The target is a probable 2-phosphosulfolactate phosphatase from bacteria.

Target sequence: MDIQILELLDGARRARGLTVVIDVFRAFSLEAWLFARGAASIFAVGAESEARRLKAEHPGAVLIGERGGAILPGFDFGNSPSQTRGADFRGKTVIHTTSAGTQGLAAASGAAEIVAGSLVNAAATARYIRSRDPERVSLVAMGLAGVSGTPEDRLCARCIAARLRGETLDMERELAAVRADPEGRKFFDPARQDVFPEDDFWMCVDADRFDFVIRAQRLGDGLFRMSALAC

Starting minibinder sequence: MSEPELWRAIYRYYALIPLKLRKRIRRAGYDGDIGDAEELIRRKIRILERLIRDPSISPRDREILRRYLEKYREAYREFRRR

In silico complex, binder last:
Amino acid sequence: MDIQILELLDGARRARGLTVVIDVFRAFSLEAWLFARGAASIFAVGAESEARRLKAEHPGAVLIGERGGAILPGFDFGNSPSQTRGADFRGKTVIHTTSAGTQGLAAASGAAEIVAGSLVNAAATARYIRSRDPERVSLVAMGLAGVSGTPEDRLCARCIAARLRGETLDMERELAAVRADPEGRKFFDPARQDVFPEDDFWMCVDADRFDFVIRAQRLGDGLFRMSALAC
Amino acid sequence: MSEPELWRAIYRYYALIPLKLRKRIRRAGYDGDIGDAEELIRRKIRILERLIRDPSISPRDREILRRYLEKYREAYREFRRR
């Protein structure tokens, strides 16, 4: 099994084999939490206009998306796992606009199979990879906007790679580094709790919480159907 | 303690428990997310109380679990006072 850690949009374009597109803060952590809350399926969409078109086709769907952390006008929720609690997702379709996450899914056009990864399902993702026994695995840390590397996405890629190689990481030290980075610190800024609540940090770094992988089925340019598979 | 503060305690304390012990907690009982903070923290307290009494838990791990049980108990008591 050849394991590569790739980064950003350029890394996604080079991805081959079984490809994990990673977005820990917050897109694919949120999707994992939504599946855990009973969502039946999630449409991952890059364009806001396409998300609104899909909502017209699926009027009962929950519309989730953000701009700069804030909920988009007319959407039901932003990309916050803590701010979606209390809503009923059982059996629901979700339409989820993402930026870096969906761009990574779309850019991985050379992949044989695409899954979405985060820390919350990292062990399940590794178990799925083992069960498929691919010749090549690409672990793509999407980073900020697909153009600037981040420690949390790198950590998720390293967690999955370490499990596949029979290695361990010092998770306390790694999470301390994630918390200290500007992308982690934003969740602890008292002035930004309305868009980056502290609860989201703790929910997104809760490693190995869920026992499912998130598979991505390409439906069109910038449009994917995401589904959870127990592992 | 307000309900938002109770949610924060629930997520924060769980994420800080060593990963190996979080796996034991999941095996010992349901610790999934529900939309009711008071019910969820009661479930976590019950799970920790049961796990601490499990003879297969090492004395060191039992002491760690006791520390988190007390954090959850204190958070719940402070929530109830409001």
């Amino acid at each position: 099994m050849d394991i590569q850690i790739l980064e950003l949009l350029d890394g996604a374009r080079r991805a081959r084999g079984l490809t994990v597109v990673i977005d820990v803060f917050r897109a694919f952590s949120l999707e994992a939490w939504l599946f855990a809350r009973g969502a039946a399926s999630i449409f991952a969409v890059g364009a806001e206009s396409e998300a609104r078109r899909l909502k017209a086709e699926h009027p009962g769907a929950v519309l989730i998306g953000e701009r700069g952390g804030a909920i988009l006008p007319g959407f039901d929720f932003g990309n916050s796992p803590s701010q979606t609690r209390g809503a009923d997702f059982r059996g629901k379709t979700v339409i989820h606009t993402t930026s870096a996450g969906t761009q990574g899914l779309a850019a991985a056009s050379g992949a044989a199979e695409i899954v979405a990864g985060s820390l919350v399902n990292a062990a399940a993702t590794a178990r799925y990879i083992r069960s498929r026994d691919p010749e090549r695995v690409s672990l793509v840390a999407m980073g900020l906007a697909g153009v600037s590397g981040t420690p949390e996405d790198r950590l998720c890629a390293r967690c999955i790679a370490a499990r596949l190689r029979g290695e361990t990481l010092d998770m306390e030290r790694e999470l301390a580094a994630v918390r200290a980075d500007p992308e982690g610190r934003k969740f602890f800024d008292p002035a930004r709790q309305d868009v980056f609540p502290e609860d989201d940090f703790w929910m997104c770094v809760d490693a190995d919480r869920f026992d499912f992988v998130i598979r991505a089925q390409r439906l069109g340019d910038g449009l994917f159907r995401m589904s959870a598979l127990a592992c | 303690m307000s309900e938002p503060e109770l949610w924060r305690a629930i997520y924060r304390y769980y994420a800080l428990i060593p990963l190996k012990l979080r796996k034991r907690i999941r095996r010992a009982g349901y610790d999934g997310d529900i939309g009711d903070a008071e019910e969820l923290i009661r479930r976590k307290i019950r799970i920790l109380e049961r796990l601490i009494r499990d003879p297969s838990i090492s004395p060191r791990d039992r002491e760690i679990l006791r520390r988190y049980l007390e954090k959850y108990r204190e958070a719940y008591r402070e929530f109830r006072r409001r």

Nothing here has been measured: every structure and every effect on binding is a model's prediction.

Q: Does R22E weaken the predicted interaction between the binder and the target?

A: Yes, it weakens it greatly. Arg22, in the binder's second helix, forms a salt bridge with the target's Asp206 and a hydrogen bond to the backbone of its Ala207. With glutamate, the binder has no reliable placement, probably because an acid now faces an acid. The starting design stays.

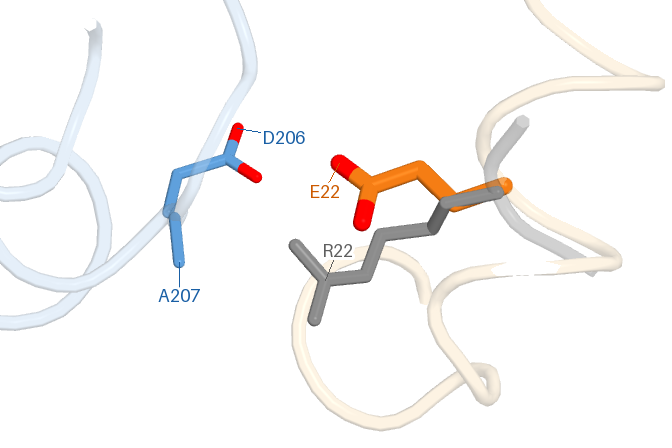
R22E overlaid on the earlier pose, with the old side chain in gray, the new one in orange, and target residues Asp206 and Ala207 in blue. In every panel, a dashed line is a polar contact in that particular model; the description keeps to bonds found in a majority of the models.

Q: Should R26H be considered a downgrade from the best design so far?

A: Yes, a large predicted downgrade. Arg26, also in the binder's second helix, hydrogen-bonds to the backbone of the target's Asp208. The histidine design cannot be positioned with confidence. Shorter and mostly uncharged, histidine may be unable to replace that bond.

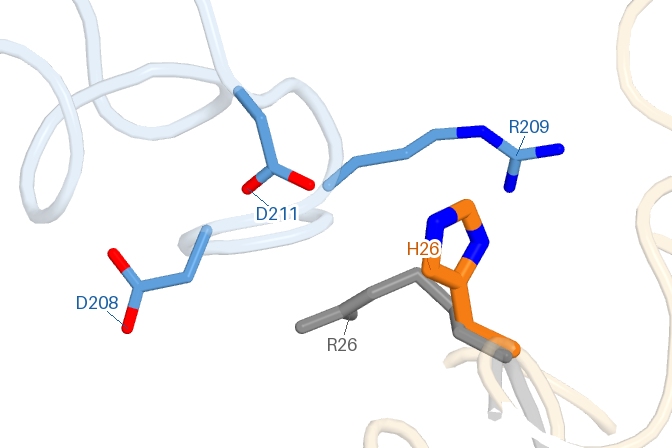
R26H overlaid on the earlier pose, with target residues Asp208, Arg209 and Asp211.

Q: Suppose R12I were present. Would this become a poorer binder?

A: Yes, it is predicted to be much poorer. Arg12, in the binder's first helix, lies against the target's Trp202. Isoleucine leaves the binding arrangement uncertain, which suggests that a branched hydrocarbon cannot stand in for a long, positive side chain beside this ring.

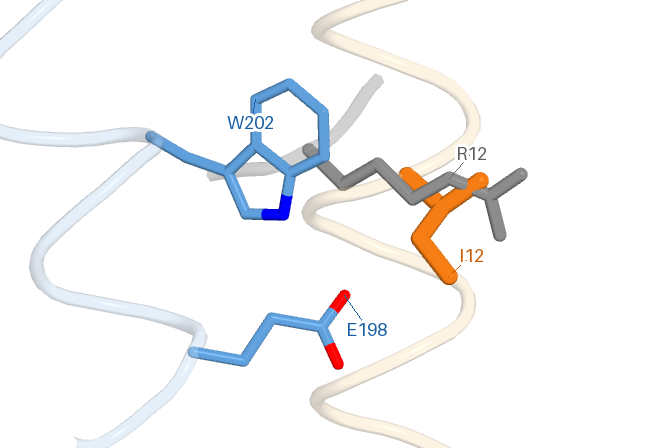
R12I with target residues Glu198 and Trp202.

Q: Does the Y11F design lose affinity for the target?

A: Yes, predicted affinity is lost. Tyr11, in the binder's first helix, nestles among the target's Arg85, Asp199 and Met203. Phenylalanine lacks only the hydroxyl, yet the model is no longer sure where the binder sits. The hydroxyl likely suits these partly charged surroundings.

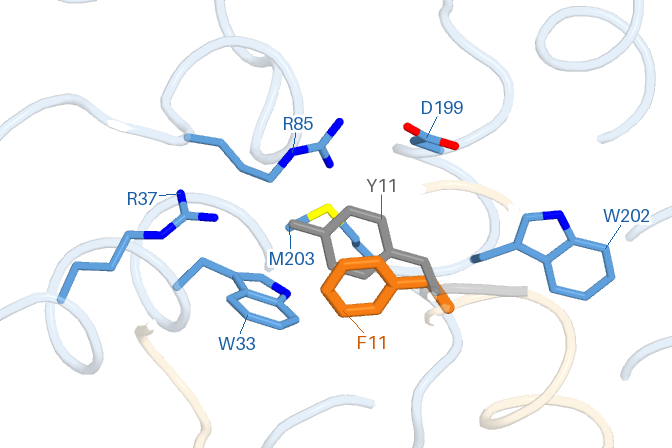
Y11F with target residues including Trp33, Arg85, Asp199 and Met203.

Q: Does A15E weaken the modelled interaction?

A: Yes, severely. Ala15, in the binder's first helix, only brushes the target's Trp202, and no dependable complex emerges with glutamate. A light contact need not mean spare room: a larger, charged group may simply not fit here.

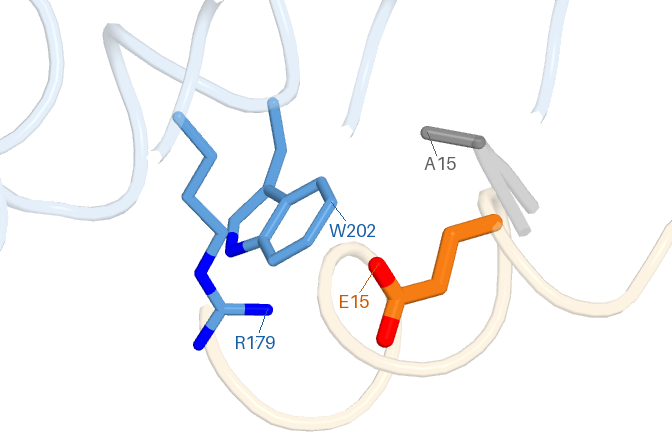
A15E overlaid on the earlier pose, with target residues Arg179 and Trp202.

Q: Is D31F a downgrade from the best design so far?

A: Yes, the prediction is a steep downgrade. Asp31, in a binder loop, grazes the target's Arg209. With phenylalanine, the binder's position is unresolved. So faint a contact hardly explains the loss, although charge attraction or the shape of the loop could be involved.

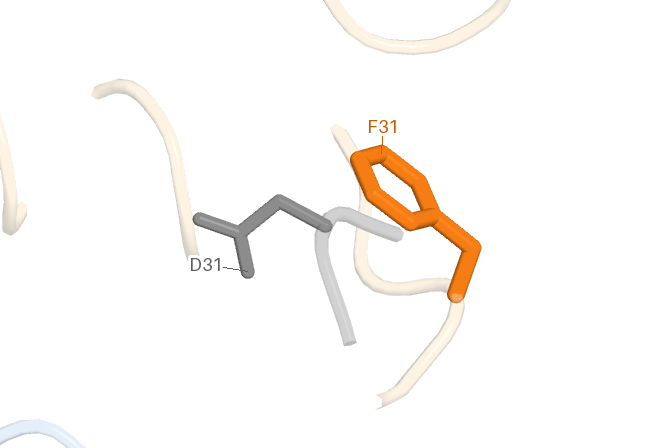
D31F overlaid on the earlier pose, with no target residue close enough to be drawn.

Q: Suppose the binder carried P4H. Would it bind more poorly?

A: Yes, far more poorly, by prediction. Pro4, early in the binder's first helix, makes only glancing contact with the target's Asp199, and the histidine design finds no convincing fit. The contacts do not explain why.

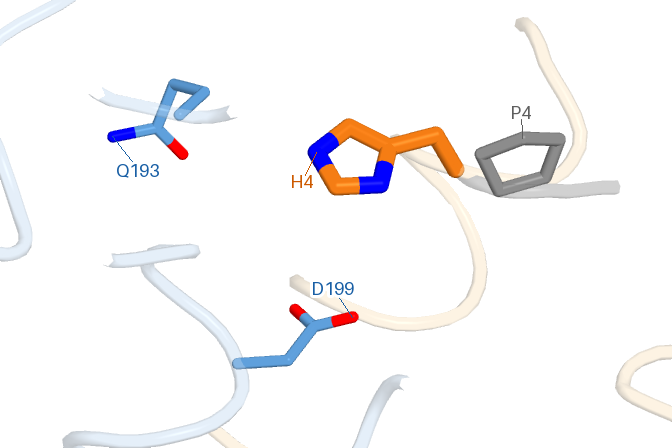
P4H with target residues Gln193 and Asp199.

Q: Does the R12E design lose affinity?

A: Yes, much of the predicted affinity is lost. Where the binder's Arg12 rests on the target's Trp202, glutamate yields no trustworthy arrangement. A negative charge is plausibly a poor partner for the electron-rich ring and for the target's nearby Glu198.

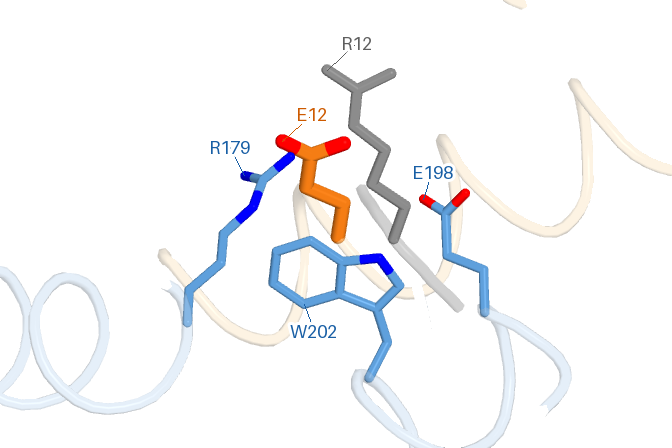
R12E with target residues Arg179, Glu198 and Trp202.

Q: Does R12K weaken the interaction?

A: No, the predicted interaction tightens greatly. The binder's Lys12 keeps the contact with the target's Trp202, despite coming near the like charge of target Arg179. Elsewhere, the binder's Tyr11 gains a hydrogen bond to the target's Arg85.

Taken with isoleucine and glutamate, this suggests that the position needs a long, positive side chain. Lysine's slimmer tip may let the helix settle better than arginine's does. R12K is carried forward.

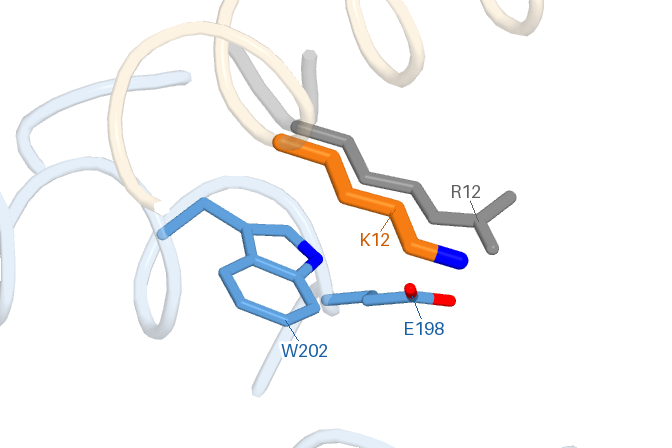
R12K with target residues Glu198 and Trp202.

Q: Should L19S count as a downgrade from the best design so far, which now carries R12K?

A: Yes, a predicted downgrade. Leu19, in the binder's second helix, sits against the target's Ala207. Serine trades that contact for a hydrogen bond to the target's Asp208, which apparently does not repay the lost nonpolar packing. Leucine stays.

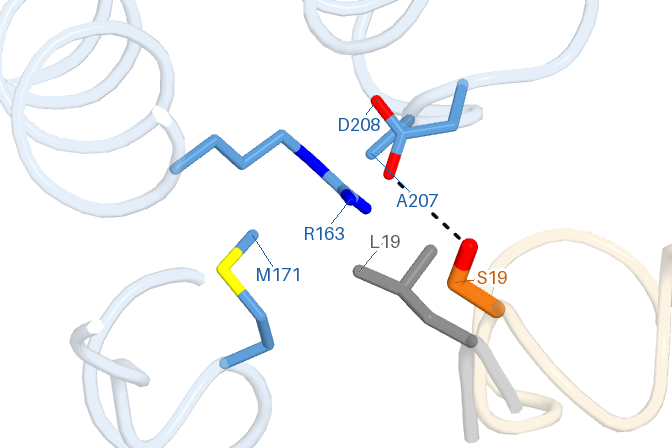
L19S with target residues Arg163, Met171, Ala207 and Asp208.

Q: Suppose R26E were present. Would the binder be a poorer one?

A: Yes, it is expected to be far poorer. The binder's Arg26 hydrogen-bonds to the backbone of target Asp208, whereas Glu26 scarcely reaches target Arg209. The binder's Lys23 takes over the backbone bond and adds a salt bridge to target Asp211, but this does not rescue the design. As with histidine, losing arginine's reach and charge beside an acidic loop is the likely cost.

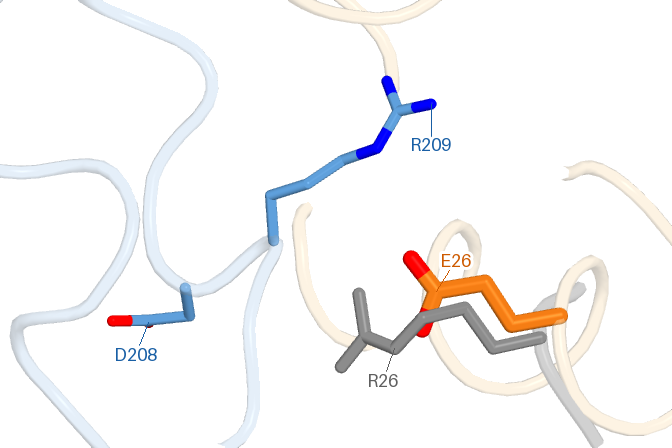
R26E with target residues Asp208 and Arg209.

Q: Does the R22K design lose affinity for the target?

A: No, it gains predicted affinity. The binder's Lys22 keeps both the salt bridge to target Asp206 and the hydrogen bond to the backbone of target Ala207. In addition, the binder's Ala15 now meets Asp206, and its Arg26 forms a salt bridge with target Asp211. Unlike glutamate, lysine preserves the positive charge, and its shorter length may draw neighbouring residues closer. R22K is kept alongside R12K.

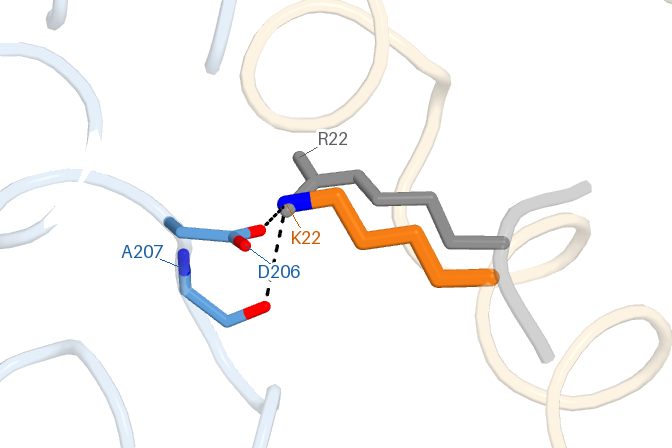
R22K with target residues Asp206 and Ala207.

Q: Does W7R weaken the interaction between the two proteins?

A: No, the computed interaction is essentially unaffected. Trp7, in the binder's first helix, leans on the target's Arg85. Arginine keeps that contact while bringing like charges together, and the binder's Ile34 gains a contact with target Arg37. These effects may offset one another. The swap is not adopted.

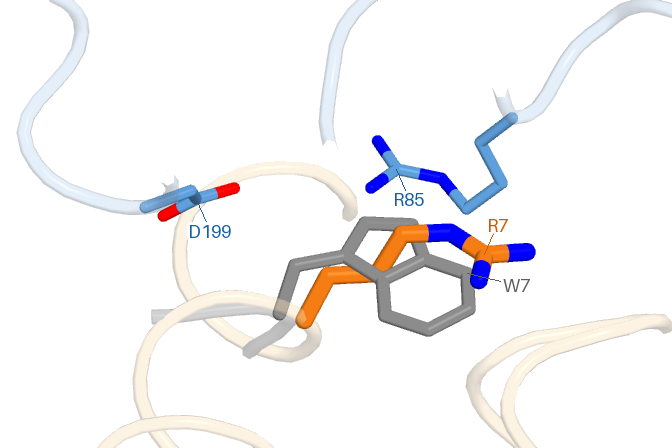
W7R with target residues Arg85 and Asp199.

Q: Would R8Y be a downgrade from the best design so far?

A: Yes, a large one in the prediction. Arg8, in the binder's first helix, lies along the target's Glu198 and forms salt bridges with both it and Asp199. The tyrosine design has no well-defined placement, perhaps because a bulky, rigid ring fits poorly against this acidic pair.

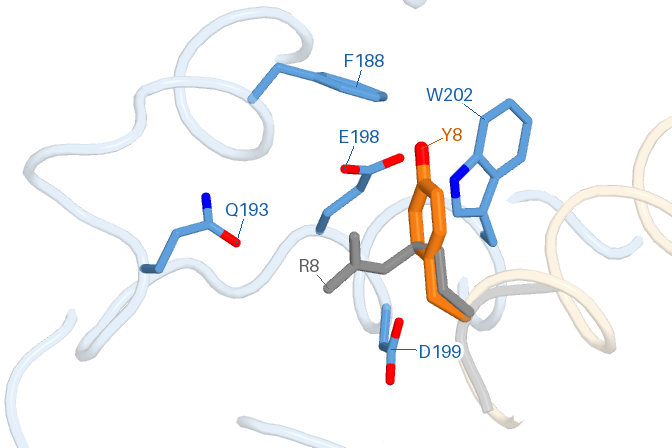
R8Y overlaid on the earlier pose, with target residues including Phe188, Glu198 and Asp199.

Q: Suppose the swap were R8N. Would this make a poorer binder?

A: No, it is predicted to be about as good as before. The binder's Asn8 replaces the salt bridges with hydrogen bonds to the same target residues, Glu198 and Asp199. A well-placed hydrogen-bond donor thus seems sufficient even without a charge, and tyrosine presumably cannot position its hydroxyl that way. With nothing gained, Arg8 stays.

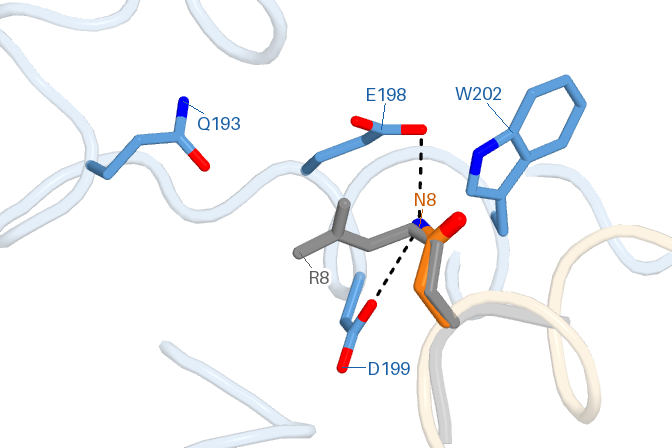
R8N with target residues Gln193, Glu198, Asp199 and Trp202.

Q: Does the G32T design lose affinity?

A: No, its predicted affinity rises. Gly32, in a binder loop, just skims the target's Arg209, and threonine makes no lasting target contact. The gains lie elsewhere: binder Asp31 forms a salt bridge with Arg209, binder Tyr11 reaches target Trp33, and binder Arg8 presses against target Asp199. Threonine is less flexible than glycine and may hold the loop in a useful shape. G32T is kept.

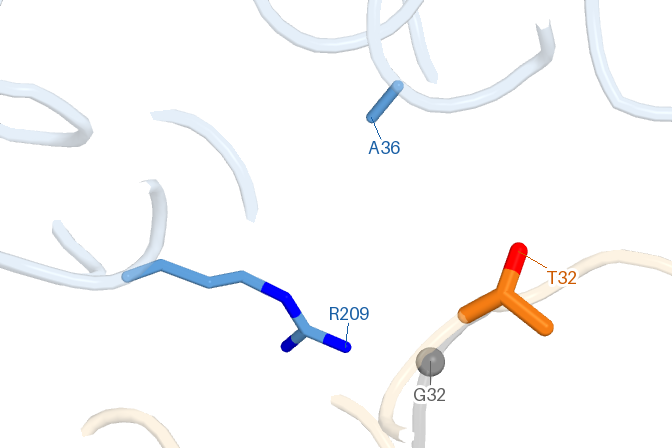
G32T with target residues Ala36 and Arg209.

The best design overall combines R12K, R22K and G32T. It is predicted to bind far better than the starting design, and its interface is modelled with confidence.

Final sequence: MSEPELWRAIYKYYALIPLKLKKRIRRAGYDTDIGDAEELIRRKIRILERLIRDPSISPRDREILRRYLEKYREAYREFRRR

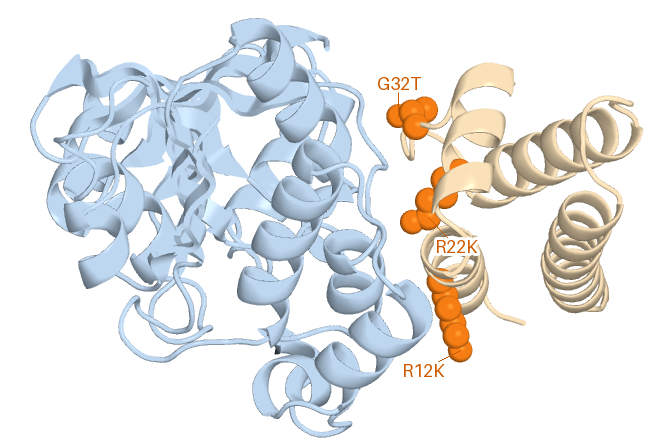
The whole final complex, with the target in pale blue, the binder in pale orange, and the side chains changed by R12K, R22K and G32T as orange spheres.

Q: What does this target want from a binder?

A: Along the binder's first helix, the predictions favor tyrosine at position 11, where it touches the target's Trp33, Arg85, Asp199 and Met203 and hydrogen-bonds to Arg85. Around the target's Trp202, they favor lysine at binder position 12 and a small alanine at 15, with the binder's Leu16 completing the patch. Binder position 8 suits arginine or asparagine, either of which can engage target Glu198 and Asp199, while position 7 accepts tryptophan or arginine.

Along the second helix, they favor positive side chains facing the target's acidic loop from Asp206 to Asp211: lysine at binder position 22 and arginine at 26. The binder's Leu19 supplies packing against target Met171, Ala207 and Asp208. In the binder's loop, they favor Asp31, paired with target Arg209, and threonine over glycine at 32. The binder's Asp33 and Ile34 also meet target Arg37, though no swap tests them.

The predictions argue against acids at binder positions 12, 15, 22 and 26, and against isoleucine at 12, histidine at 4 or 26, tyrosine at 8 and phenylalanine at 31. Removing the hydroxyl of the binder's Tyr11 or shrinking its Leu19 to serine carries a smaller but clear predicted cost.